Antibody Fv designs against a BON domain protein from Planctomycetia

Target (unprefixed residues): MVLGKPVPDKTLLRSVTQKISQRSGGSGSKVVASVNGGVVTLTGVLGQEYQRRPLLSSMSGISGVRRTVDQMTVAPPKKREQ

Starting Fv (heavy chain H:, light chain L:, each numbered sequentially): VH: EVQLQQSGPELVQPGASVKISCKTSGYGVTFPYMHWVKQSHGKSLEWIGGINPGSGKTSYKQSFKDKATLTVDKSSSTAYMELNSLTSEDSAVYYCATTMFDYWGQGTLVTVSA VL: DILLTQSPAILSVSPGERVSFSCRASQSVDKYLHWFQQRINGSPRLLIEYASTLLSGIPSRFSGSGSGTDFTLTINSVESEDIADYYCQQTYDNSVTFGSGTKLEIK

All structures and outcomes here are computed predictions, not assay results.

Change: H:F31L + H:Y33H. Predicted effect on the Fv's hold on the target: looser than the starting design's. In CDR-H1, H:F31 lies against R67, while H:Y33 only grazes M1 and V2. The mutant cannot be placed reliably. Leucine may be a poor substitute for a flat ring beside arginine, but either change could be responsible.

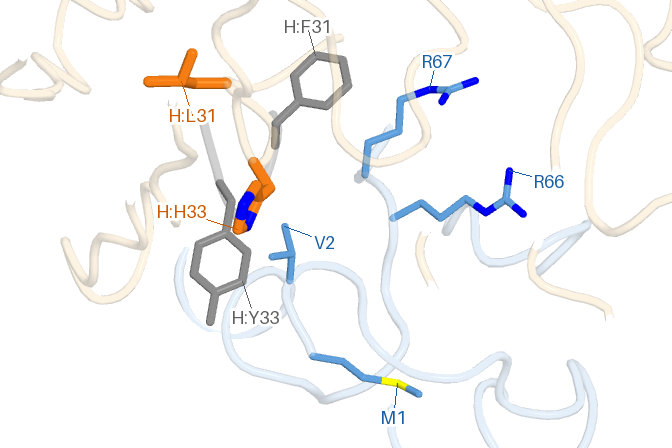
H:F31L + H:Y33H near M1, V2, R66 and R67, with old side chains gray, new ones orange and target residues blue. These views use one predicted model apiece and draw its polar contacts as dashes; the text goes by what most predictions agree on, which may be fewer bonds.

H:T30V + H:M100A seems, in the model, to help binding, and becomes the current lead. H:V30 keeps threonine's main-chain hydrogen bond with T68, which needs no particular side chain. In CDR-H3, alanine gives up most of methionine's contact with L3 and R66. These contacts do not explain the gain.

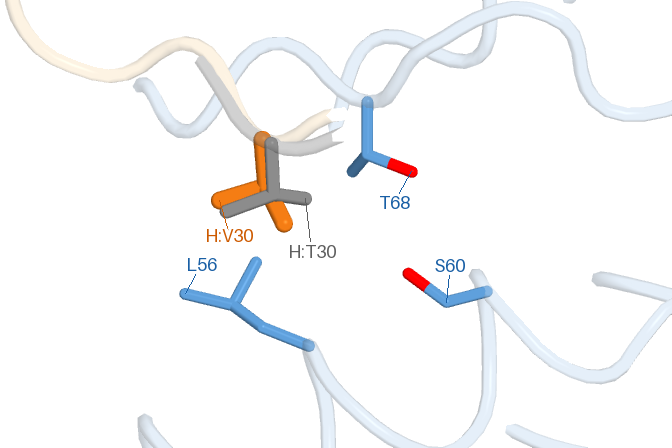
H:T30V beside L56, S60 and T68.

H:D102H + H:Y103L is predicted to give a far poorer binder than the current lead. In CDR-H3, H:D102 forms salt bridges with R66 and R67, and H:Y103 rests against R67. The mutant has no dependable pose, plausibly because the arginines lose both a countercharge and an aromatic partner.

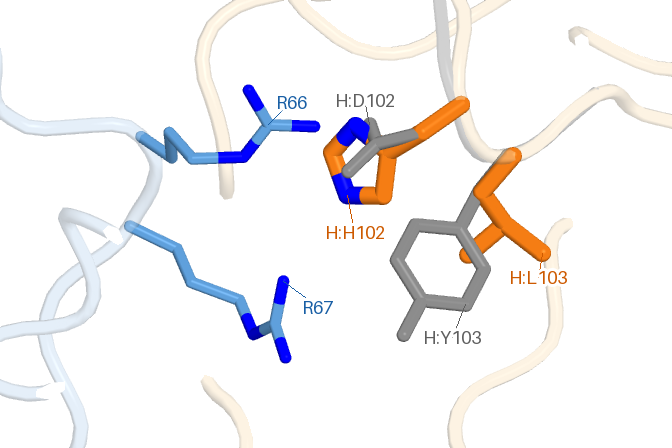
H:D102H + H:Y103L overlaid on the current lead's pose, with R66 and R67.

Against the target, H:V30T + L:N94D makes for a worse predicted binder. The restored threonine still bonds to T68 through its backbone. In CDR-L3, L:D94 loses asparagine's faint contact with M1 and V2. Nearby, L:Y32 gains contact with P6, but L:Y50 loses its hydrogen bond to G4, which may contribute to the decline.

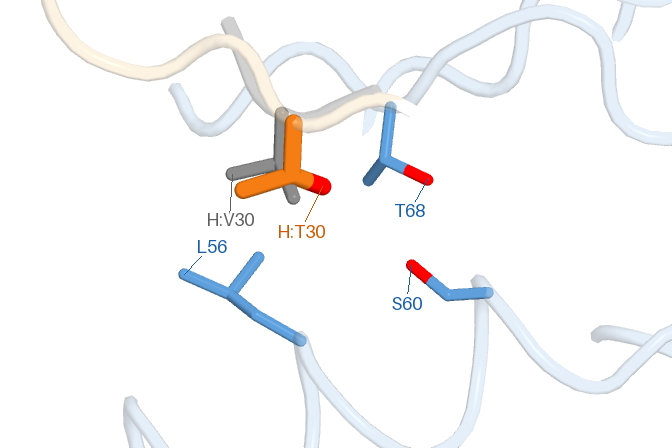
H:V30T beside L56, S60 and T68.

H:P32I + H:H35F may render the Fv far less potent at binding, according to the model. In CDR-H1, H:P32 sits against S60 and R66, and H:H35 against V2. No reliable complex emerges. Losing proline's rigidity could reshape the loop, and phenylalanine lacks histidine's polar nitrogens.

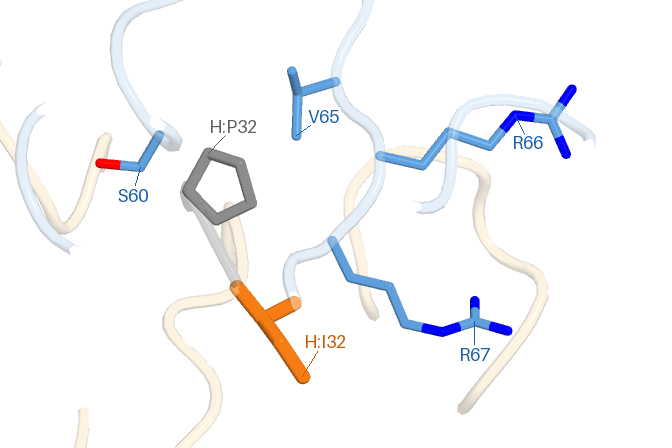
H:P32I among S60, V65, R66 and R67.

Change: H:N52K + L:L55Y. Predicted hold: tighter, making this the current lead. Neither asparagine nor lysine at H:52, in CDR-H2, makes a lasting target contact here. L:Y55 in CDR-L2 only brushes R66, as leucine does. The contacts leave the improvement unexplained.

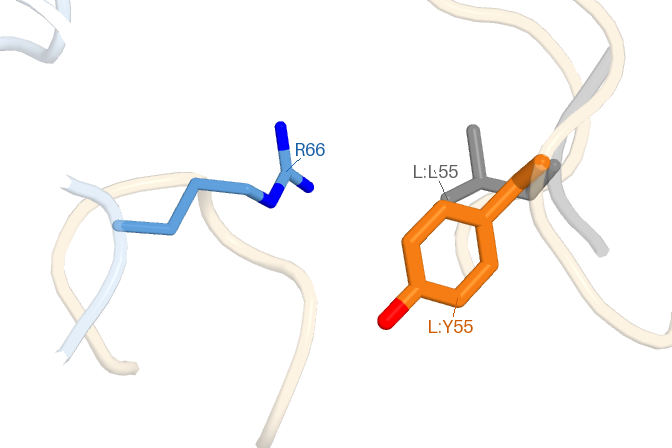
L:L55Y near R66.

H:P32T + L:Y55N seems to hurt predicted binding. Threonine keeps proline's contact with S60 and R66 and adds hydrogen bonds to the V65 and R66 backbone, while L:N55 falls away from R66. H:T99 gains contact with R66, but H:Y103 loses both its packing and its hydrogen bond with R67. The new bonds apparently do not repay these losses.

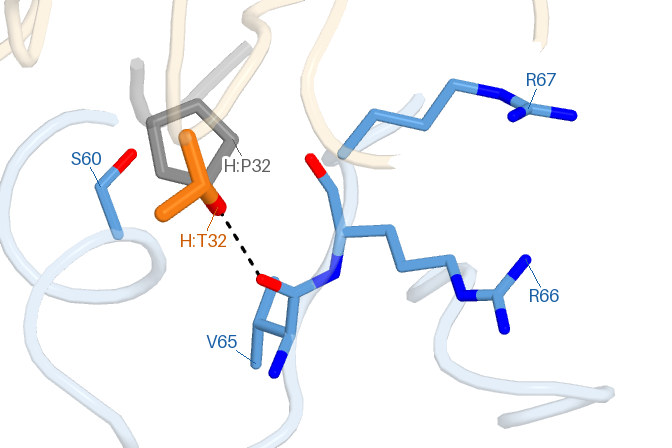
H:P32T among S60, V65, R66 and R67.

H:G28L + H:V30W + L:Y32E is expected to be a far poorer binder than the current lead. The backbone hydrogen bonds from H:G28 to D70 and H:V30 to T68 both disappear. Leucine only skims L56, while tryptophan leans on L56 and makes a backbone hydrogen bond to S60. In CDR-L1, L:E32 barely reaches K5, where tyrosine packs, despite its complementary charge. The added bulk may push CDR-H1 off the target's strand toward its helix.

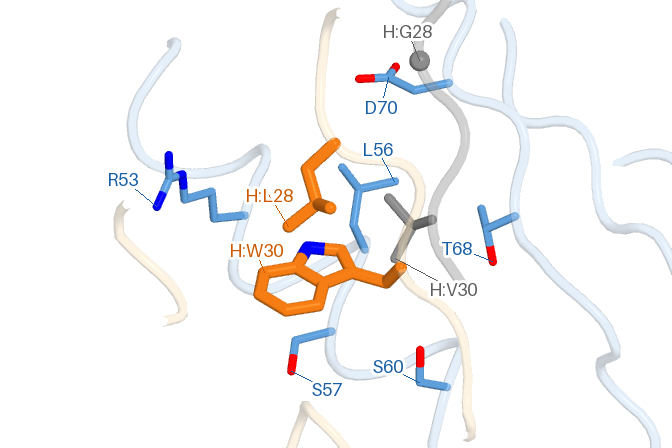
H:G28L + H:V30W with L56, S60, T68 and D70.

Against the target, H:F31T + H:A100G + L:E49K makes for a far worse modelled binder. In the current lead, H:F31 touches R67, H:A100 touches R66, and framework residue L:E49 forms a salt bridge with R66. The mutant's placement is uncertain. It removes packing from both arginines and puts a positive charge by R66, any of which could be costly.

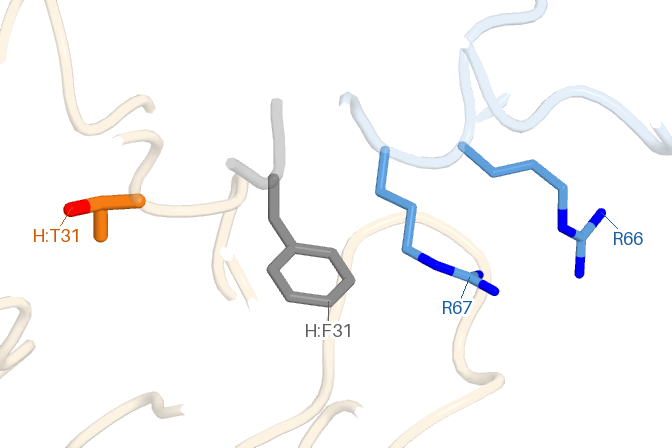
H:F31T overlaid on the current lead's pose, with R66 and R67.

L:Y32S + L:D93F may leave the Fv about as potent at binding as the current lead, by prediction, and is not kept. Serine trades tyrosine's packing on K5 for a hydrogen bond to the G4 backbone. L:F93 grazes M1 and V2, where aspartate makes no steady contact, and H:P32 loses touch with V65. Gains and losses may cancel.

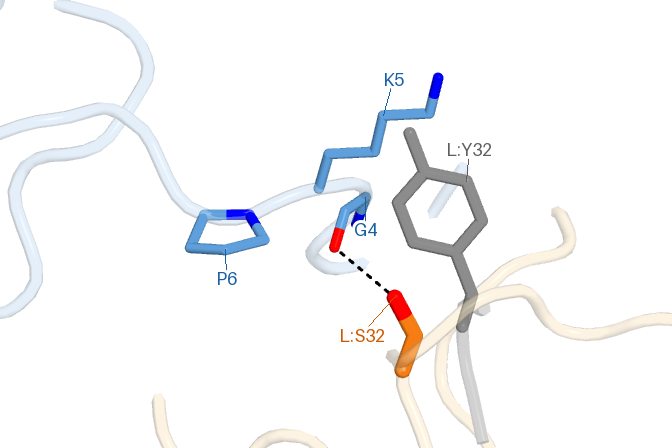
L:Y32S beside G4, K5 and P6.

Change: H:P32T + L:Y50M. Predicted hold: much looser. L:Y50 in CDR-L2 hydrogen-bonds to the G4 backbone and lies against P6; methionine has neither its hydroxyl nor its ring. The model cannot settle on a pose. H:P32T still allows one when paired with L:Y55N, which casts suspicion on the loss of L:Y50.

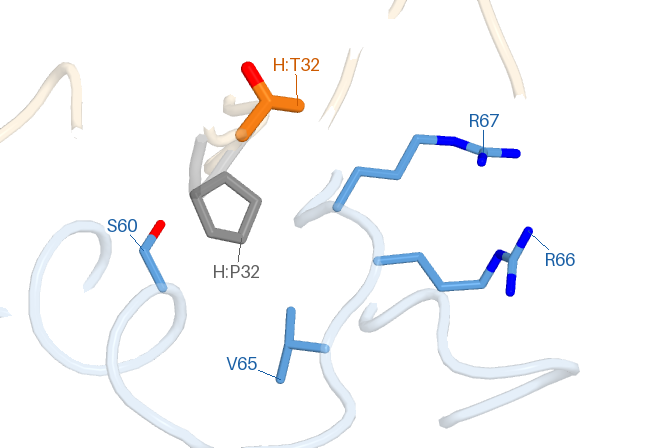
H:P32T overlaid on the current lead's pose, with S60, V65, R66 and R67.

H:V30Y + H:T99E + L:Y50W seems, computationally, to hurt binding badly. H:V30 pairs with T68, H:T99 lightly touches L3, V65 and R66, and L:Y50 holds G4 and P6. All three replacements are larger, and no trustworthy pose results. Crowding could outweigh any attraction between the glutamate and R66.

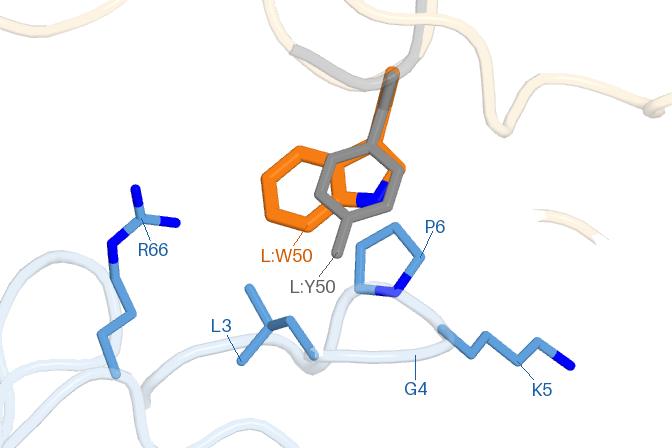
L:Y50W overlaid on the current lead's pose, with L3, G4, K5 and P6.

H:P32L + H:H35R + L:Y50Q is predicted to be a far poorer binder than the current lead. It replaces the proline against S60, V65 and R66, the histidine against V2, and the tyrosine against G4 and P6. With no credible pose, the cause is unclear, though arginine seems ill suited to nonpolar V2.

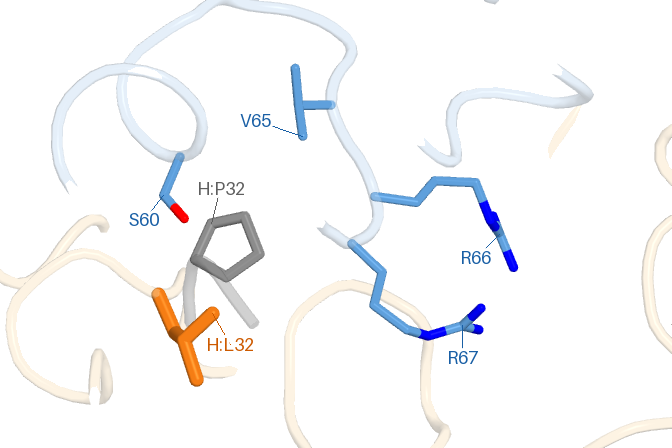
H:P32L among S60, V65, R66 and R67.

Against the target, H:P32L + L:Y50H makes for a far worse predicted binder. The same proline and tyrosine contacts are at stake, and the pose is again unreliable with H:H35 intact. Histidine keeps a ring but may be too short to reach G4, and leucine cannot constrain the loop as proline does.

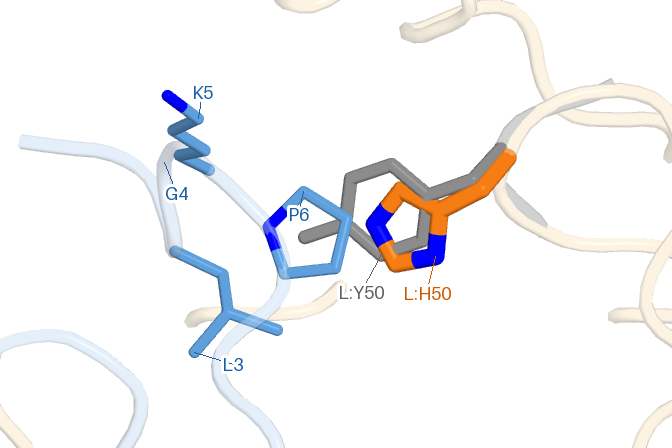
L:Y50H overlaid on the current lead's pose, with L3, G4, K5 and P6.

H:F31Y + L:Y50T may render the Fv less potent at binding, the model suggests. H:Y31 preserves the ring contact with R67, and H:V30 gains contact with L56. L:T50 loses the bond to G4 and scarcely reaches P6, which makes it the likelier cause, although the changes are not separated.

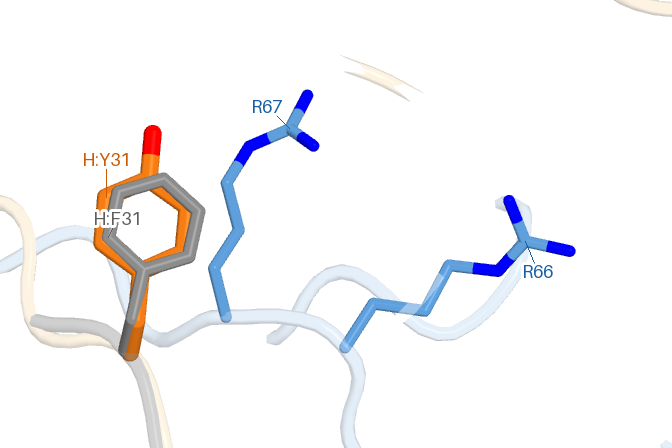
H:F31Y beside R66 and R67.

Change: H:Y33H + H:G54A + H:Y103F. Predicted hold: much tighter, and this becomes the current lead. Where H:Y33 has no steady contact, histidine packs against M1 and hydrogen-bonds to its backbone; H:H35 and H:S59 also close in on M1. In CDR-H2, H:A54 adds a methyl against S57, a contact glycine lacks. H:F103 stays against R67 without tyrosine's hydrogen bond. The gain cannot be assigned to one change, but it hints that H:F31L was the problem in the first mutant, which also carries H:Y33H.

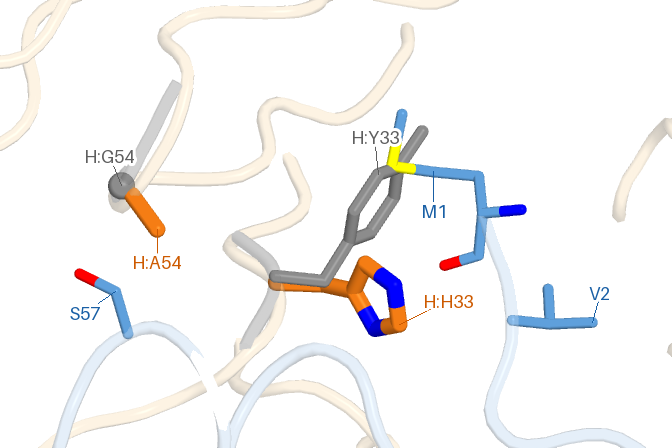
H:Y33H + H:G54A with M1, V2 and S57.

L:S52T + L:D93T seems to hurt modelled binding. Neither position, in CDR-L2 and CDR-L3 respectively, holds a steady target contact before or after. However, H:H35, H:K52 and H:S59 all lose M1, while H:H35 gains V2 and L:T91 gains L3. The effect looks indirect, perhaps a shift of the target's N-terminus.

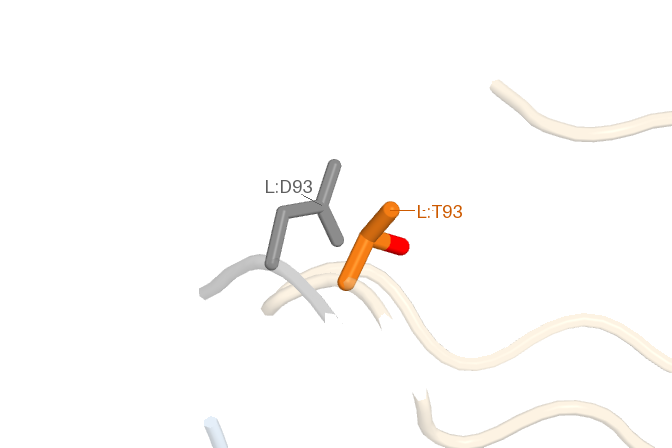
L:D93T, with no target residue close enough to be drawn.

The best design overall carries H:T30V + H:Y33H + H:N52K + H:G54A + H:M100A + H:Y103F + L:L55Y. It has a confidently modelled interface and is predicted to bind far better than the starting Fv.

Final sequence: VH: EVQLQQSGPELVQPGASVKISCKTSGYGVVFPHMHWVKQSHGKSLEWIGGIKPASGKTSYKQSFKDKATLTVDKSSSTAYMELNSLTSEDSAVYYCATTAFDFWGQGTLVTVSA VL: DILLTQSPAILSVSPGERVSFSCRASQSVDKYLHWFQQRINGSPRLLIEYASTLYSGIPSRFSGSGSGTDFTLTINSVESEDIADYYCQQTYDNSVTFGSGTKLEIK

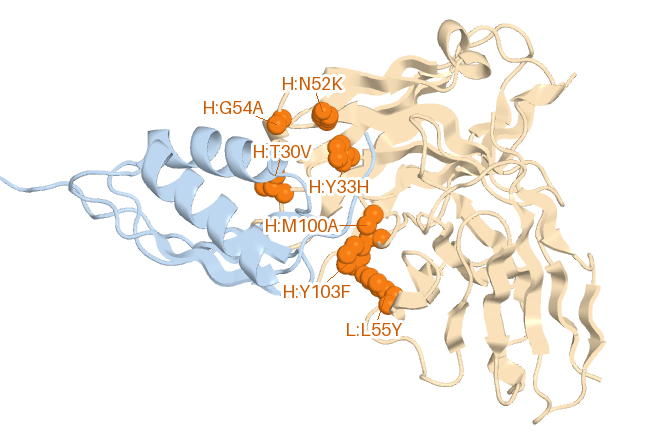
The whole final complex, with the target pale blue, the Fv pale orange and side chains that differ from the start as orange spheres.

Every mutant combines changes, so preferences at single positions are inferences. Around R66 and R67, the predictions favor acids at H:102 and L:49 and aromatic rings at H:31 and H:103, where the hydroxyl appears dispensable. Along the strand at T68 and D70, they favor backbone pairing from a compact CDR-H1, with glycine at H:28 and valine at H:30, followed by proline at H:32 against S60, V65 and R66.

At the target's N-terminus, they favor histidines at H:33 and H:35 around M1, supported by H:K52 and H:S59, and tyrosine at L:50 for G4 and P6. A small alanine at H:54 suits S57, while L:32 appears to tolerate tyrosine or serine.

The predictions disfavor bulky residues at H:28 and H:30, removing or reversing the acids facing the arginines, and replacing H:P32 or L:Y50: every mutant that does any of these fares worse than its parent. Framework residue H:K74 remains near the like charge of R53, and changes there are untested.